Client: The target is HigB1, a probable endoribonuclease from Mycobacterium tuberculosis. The site combines a helical face with loops, including the proline-rich N-terminus.

Target sequence: MPPPDPAAMGTWKFFRASVDGRPVFKKEFDKLPDQARAALIVLMQRYLVGDLAAGSIKPIRGDILELRWHEANNHFRVLFFRWGQHPVALTAFYKNQQKTPKTKIETALDRQKIWKRAFGDTPPI

Starting minibinder, 63 residues: MTKEEIEEKLKKLGFSPKYAKAIAKYLFEFYEKYKLDDEELLKYIKKFAKAFKILLKIDVNEE

In silico complex, binder last:
């Protein structure tokens, strides 16, 4: 199966509460260790081209998806949703439990609603 | 195009050596898997760099 045309492919968006809002997702992402950040960026690119291994993404609740990476016992997560062809990264965190914390899921759901209110339910045509 | 050439292009776009190395490894595997020509690969490199410029705090050097 051929990879998507770069001109037709979506691009990652990163949560902020408004067009001129603070870079909320970036601040969370910057707290992660350097190696986790590099690995998650590679996985984000693999998602865009449809080249992720099974188990790298897990449906969580509603249309919230979880991008997953780990090294040894250290687990790192990005929660996102599909906004048309664009994945929108909502929150990033270190996971110190097997199960994704309810508070992180609720944060992602709230941020999805905020994003849609600020930028529209779907990307502009 | 070699993995090392991809890595150097990413560094010229402003990626740190560690990110350039990790990303180049993936892009080389992608290039080989889909048998891209170099022009096609460069389009993906540019798209990737643009998408992550802000997230990675890189200053994309513009010529």

Consultant: Every structure and change in binding we discuss is a computational prediction, not an observation.

Client: How does Phe48Tyr+Glu63Gln affect the binder's recognition of the target?

Consultant: Predicted recognition improves greatly, so this variant becomes the baseline, the design we edit and compare against. In binder helix 3, Phe48 lies against target Ile41 and Gln45. Tyrosine keeps Gln45, meets target Pro6 and hydrogen-bonds to the Pro4 backbone as the binder shifts. Position 63 has no lasting contact either way, so the new hydroxyl is the likelier cause, though the edits are not separated.

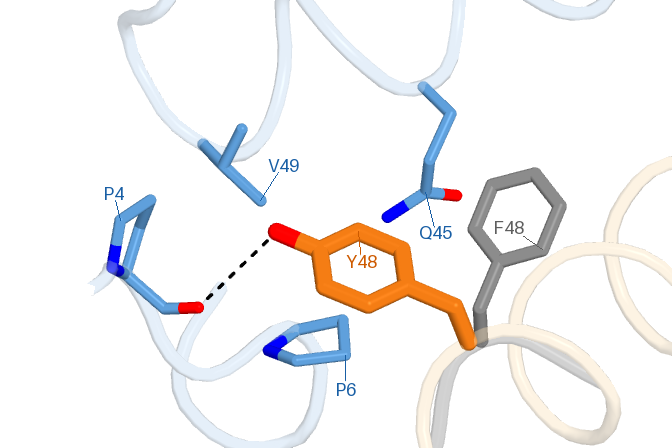
Phe48Tyr near target Pro4, Pro6 and Gln45, with the old side chain gray, the new one orange and target residues blue. Dashes in these pictures mark polar contacts in a single prediction; the text counts only contacts that most of the models share.

Client: Is binding enhanced by Leu36Ile?

Consultant: No, it is predicted to be essentially unaltered, and the baseline stays. Either side chain in this binder loop only grazes target Pro3, so its branching probably matters little.

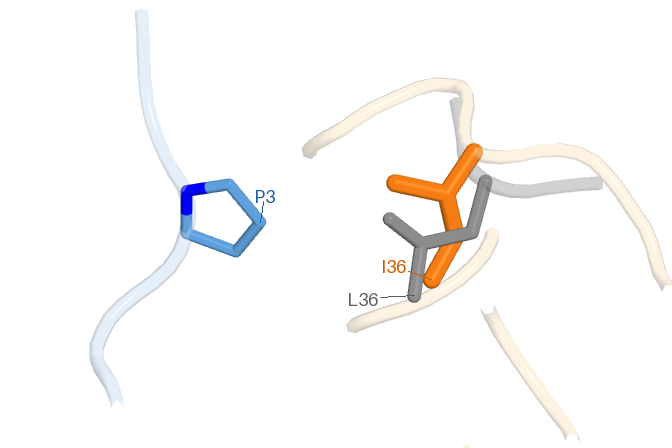
Leu36Ile beside target Pro3.

Client: How would Tyr48Thr change engagement with the target?

Consultant: It weakens modelled engagement sharply. Threonine hydrogen-bonds to target Gln45 but gives up Pro6 and the Pro4 backbone bond, and the binder moves. It seems too short to bridge the target's helix and N-terminal loop.

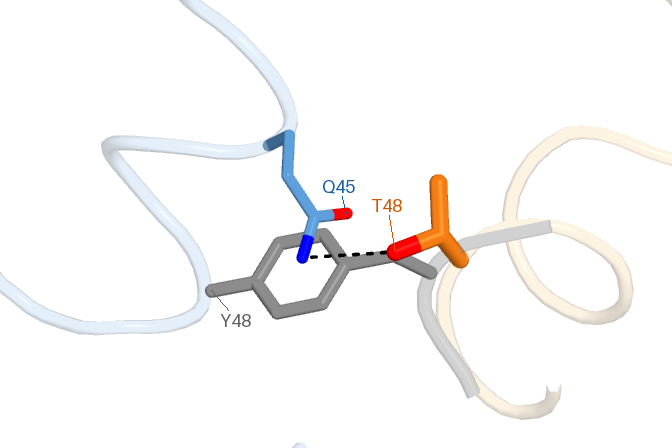
Tyr48Thr beside target Gln45.

Client: Could you help me understand the effect of Tyr44Phe on recognition?

Consultant: Predicted recognition suffers badly. Tyr44, in binder helix 3, rests on target Pro3, whereas phenylalanine meets Pro4, Pro6, Met9 and Val49 in a shifted pose. Binder Tyr19 and Ala22 lose packing against the target helix, so the new contacts may come at the expense of the overall fit.

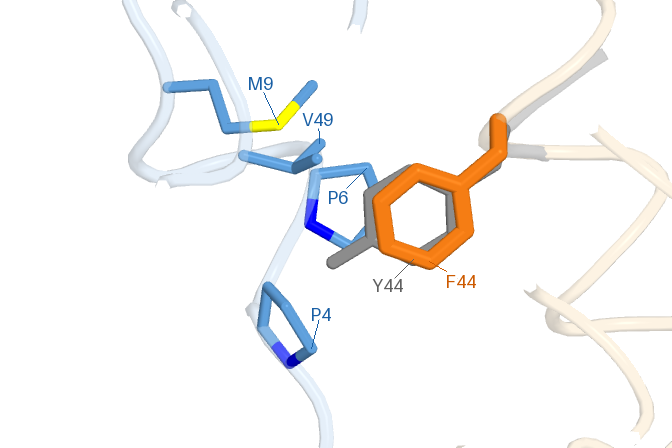
Tyr44Phe among target Pro4, Pro6, Met9 and Val49.

Client: Does the Phe28Lys+Tyr48Gln variant enhance binding?

Consultant: No, computed binding is greatly diminished. Position 28, in binder helix 2, stays off the interface. Gln48 still touches target Pro6 and hydrogen-bonds to Gln45, but the bond to Pro4 goes. I suspect that loss, although this pair alone cannot assign blame.

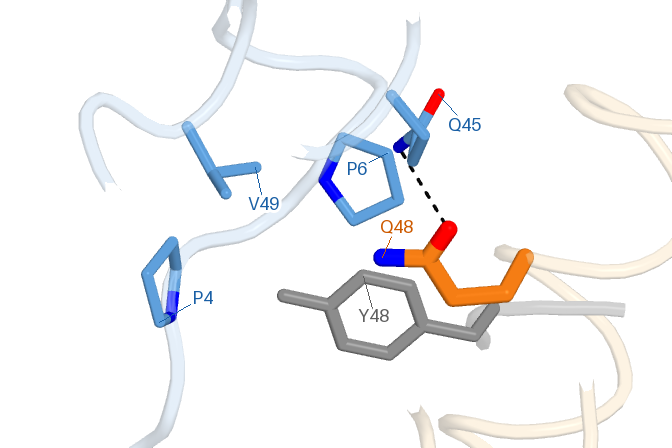
Tyr48Gln with target Pro4, Pro6, Gln45 and Val49.

Client: What would Ala51His do to engagement?

Consultant: It is predicted to weaken it severely. Ala51, in binder helix 3, sits against target Pro6, while histidine only brushes Thr11 and Gln45. Nearby, binder Tyr48 loses its backbone bond and Lys47 its salt bridge to target Asp5. The ring probably needs more room than this spot offers.

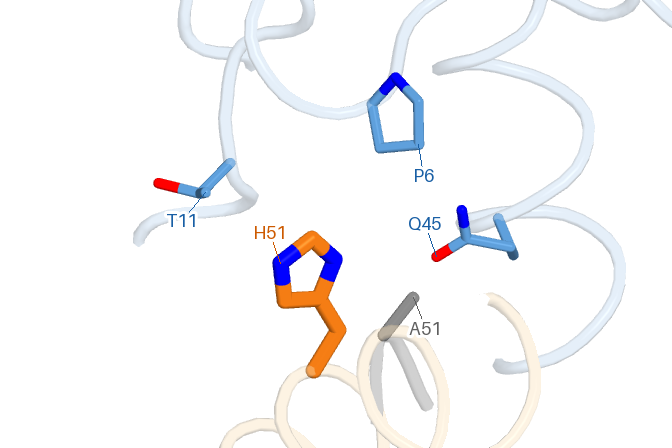
Ala51His with target Pro6, Thr11 and Gln45.

Client: How does recognition respond to Tyr48Gln alone?

Consultant: It suffers greatly in the prediction, even without Phe28Lys. Glutamine again keeps target Pro6 and trades the Pro4 hydrogen bond for one to Gln45. A flexible amide appears a poor substitute for a hydroxyl held out on a rigid ring.

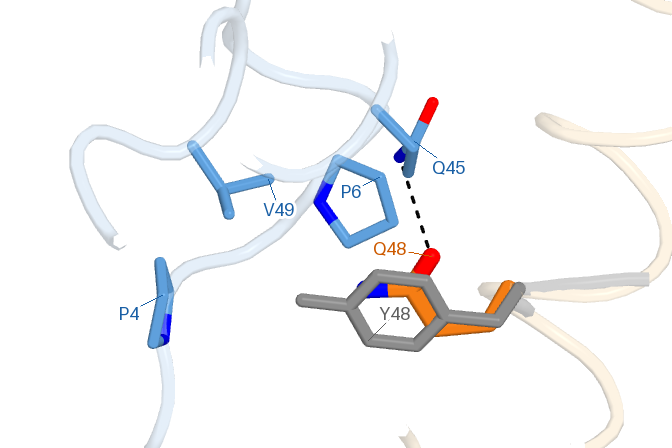
Tyr48Gln near target Pro4, Pro6, Gln45 and Val49.

Client: Is binding enhanced by Tyr48Asn?

Consultant: No, expected binding is much diminished. Asparagine retains only target Gln45, losing both prolines, and the pose changes. Like threonine, it presumably lacks the reach.

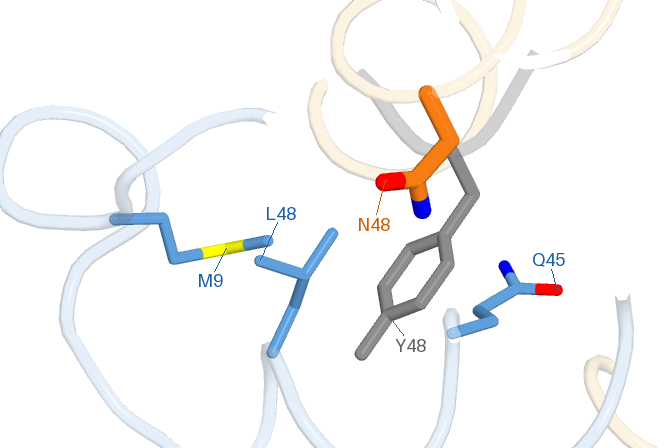
Tyr48Asn with target Met9, Gln45 and Leu48.

Client: How would Tyr34Asn change engagement?

Consultant: Modelled engagement becomes far weaker. Tyr34, in binder helix 2, spreads across target Pro2, Pro3 and Pro4; asparagine touches only Pro3, and the binder repositions. Aromatic rings stack well on proline, which likely explains the cost.

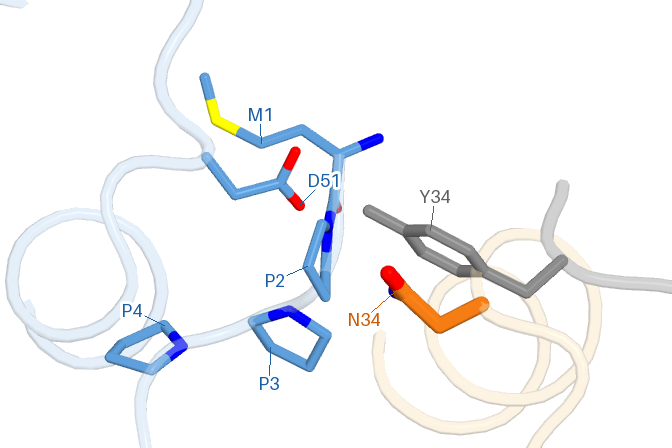
Tyr34Asn with target Pro2, Pro3, Pro4 and Asp51.

Client: What effect does Lys18Asn have on recognition?

Consultant: Predicted recognition suffers heavily. Lys18, in binder helix 2, leans on target Asp34, and asparagine hydrogen-bonds to it instead. The binder shifts, taking its Tyr19 off target Ile41 and its Ala22 off target Ala38. The new bond apparently does not repay the lost packing.

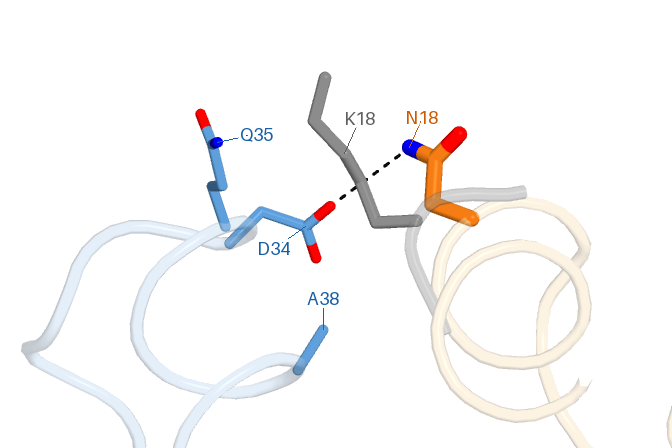
Lys18Asn with target Asp34, Gln35 and Ala38.

Client: Does Asp59Ile enhance binding?

Consultant: Yes, predicted binding is slightly enhanced, and this becomes the baseline. Asp59, late in binder helix 3, has no stable partner, while isoleucine reaches target Phe14, Phe25 and Phe29. That aromatic cluster plausibly prefers a hydrocarbon to a carboxylate.

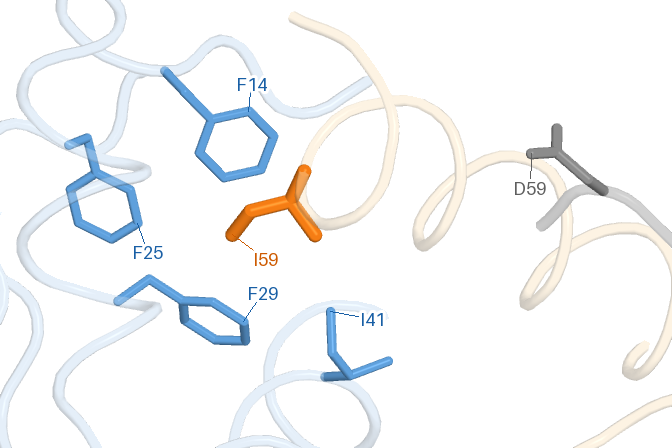
Asp59Ile with target Phe14, Phe25, Phe29 and Ile41.

Client: How would Tyr48Leu alter engagement?

Consultant: It weakens computed engagement. In this baseline, tyrosine contacts target Pro6, Gln45 and Val49 and bonds to the Pro4 backbone. Leucine keeps only Pro6, suggesting that hydrophobic bulk alone is not enough.

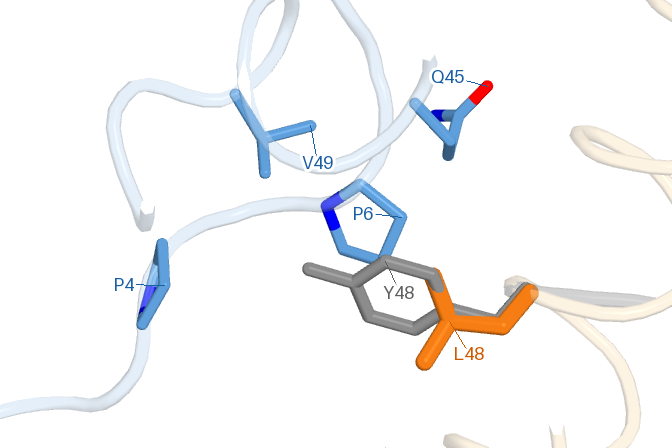
Tyr48Leu with target Pro4, Pro6, Gln45 and Val49.

Client: I wonder how Leu55Asn affects recognition.

Consultant: It is predicted to suffer greatly. Leu55, in binder helix 3, nestles among target Trp12, Phe14, Ile41, Met44 and Gln45. Asparagine instead touches target Thr11 and Leu48, with a hydrogen bond to Gln45 and a backbone-to-backbone one to Trp12. These seem poor compensation for vacating a largely hydrophobic pocket.

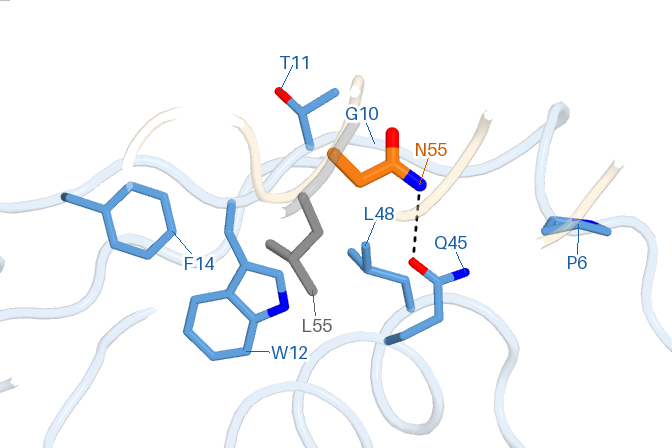
Leu55Asn with target Thr11, Trp12, Phe14, Gln45 and Leu48.

Client: Is binding enhanced by Tyr48Gln+Ile59Val?

Consultant: No, modelled binding is sharply diminished. Binder Gln48 holds on to just target Pro6, while Val59 keeps the same phenylalanines as isoleucine. Given its earlier showing alone, Tyr48Gln is the probable cause.

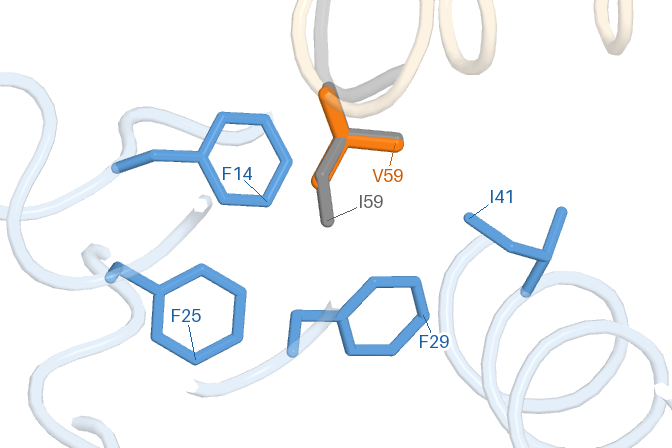
Ile59Val with target Phe14, Phe25, Phe29 and Ile41.

Client: How would Phe30Ile change engagement?

Consultant: It leaves predicted engagement about unchanged, so the baseline stands. Phe30, in binder helix 2, covers target Pro3 and Pro4; isoleucine keeps Pro3. Binder Lys33 loses its salt bridge to target Asp51 while binder Glu29 gains one to target Arg46, perhaps balancing out.

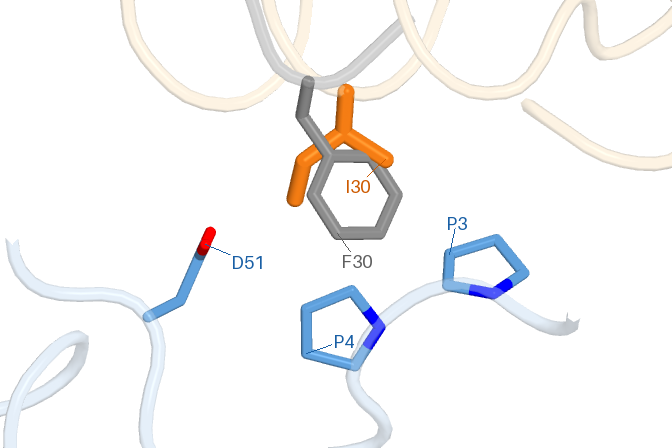
Phe30Ile with target Pro3, Pro4 and Asp51.

Client: What does Tyr44Ile mean for recognition?

Consultant: Computed recognition suffers. Both side chains rest on target Pro3, so the local contacts do not explain it. Binder Tyr26 and Lys33 lose contacts with target Asp51, which may point to an indirect effect.

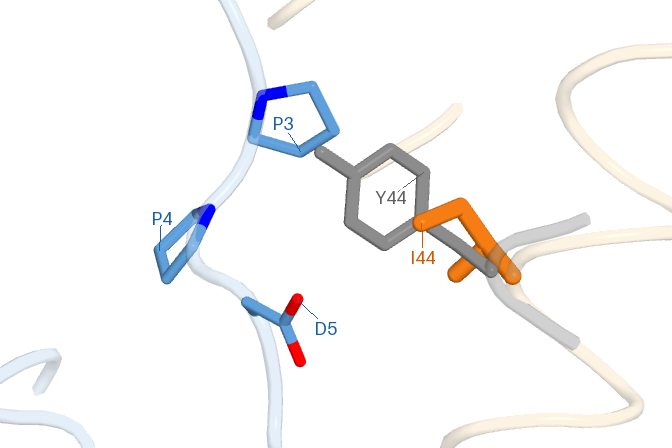
Tyr44Ile with target Pro3, Pro4 and Asp5.

Client: Does Ile59Val alone enhance binding?

Consultant: No, expected binding is essentially unaltered, and isoleucine stays. Valine keeps target Phe14 and Phe29 and swaps Phe25 for Ile41. The patch seems content with either branched hydrophobic residue.

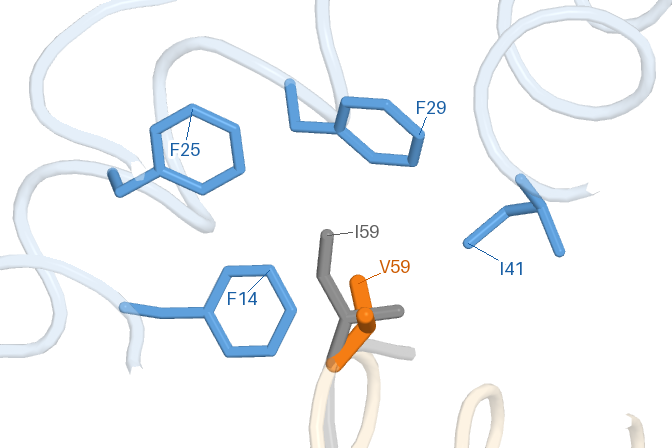
Ile59Val near target Phe14, Phe25, Phe29 and Ile41.

Client: How would Lys18Val change engagement?

Consultant: It strengthens predicted engagement and joins the baseline. Valine keeps lysine's contact with target Asp34 and adds Gln35. Lysine has no salt bridge there in the preceding baseline, and asparagine's hydrogen bond does not pay off, so compact packing seems to matter more than polarity.

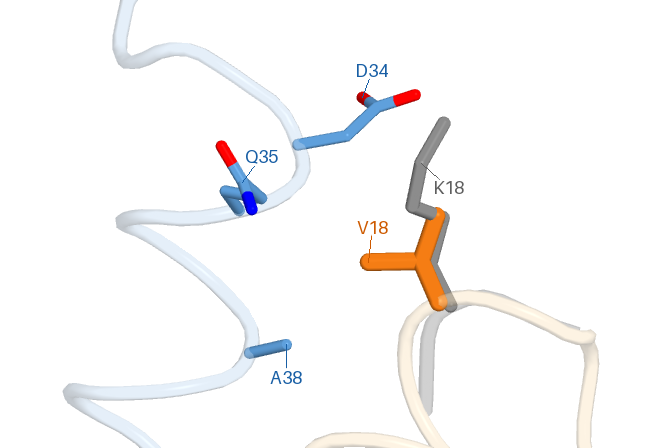
Lys18Val with target Asp34, Gln35 and Ala38.

Client: Could you explain the effect of Glu62Gly on recognition?

Consultant: Predicted recognition looks essentially the same, so the edit is not kept. Glu62, in the binder's tail, lies against target Pro23 and Lys26; glycine instead makes a backbone hydrogen bond to target Arg16. The two arrangements may be of similar worth.

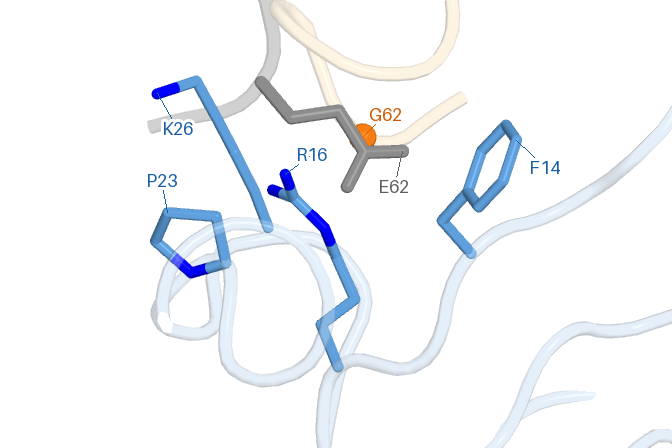
Glu62Gly with target Phe14, Arg16, Pro23 and Lys26.

Client: Which design is best overall?

Consultant: The one carrying Lys18Val+Phe48Tyr+Asp59Ile+Glu63Gln. It is predicted to bind far better than the start, and its interface is modelled with confidence.

Its sequence: MTKEEIEEKLKKLGFSPVYAKAIAKYLFEFYEKYKLDDEELLKYIKKYAKAFKILLKIIVNEQ

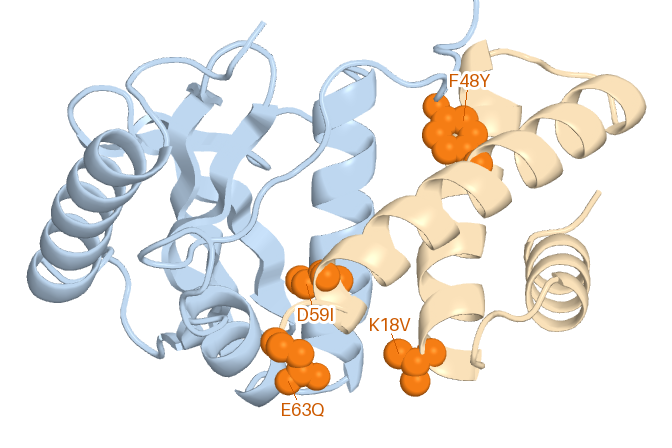
The final complex, with the target pale blue, the binder pale orange and side chains that differ from the start as orange spheres.

Client: So what does this target want from a binder?

Consultant: The predictions favor tyrosines along the target's N-terminal prolines, at binder positions 34, 44 and 48. Tyr48 has the most support: it combines packing with a bond to the target's Pro4 backbone, and threonine, asparagine, glutamine and leucine all fall short. They also favor a small alanine at 51, leucine in the hydrophobic pocket at 55, isoleucine or valine at 59 against the target's phenylalanines, and a compact valine at 18.

Binder positions 30, 36 and 62 tolerate the edits tried. The predictions argue against histidine's bulk at 51, phenylalanine or isoleucine at 44, and short polar side chains at 18, 34, 48 or 55, even when those offer a new hydrogen bond.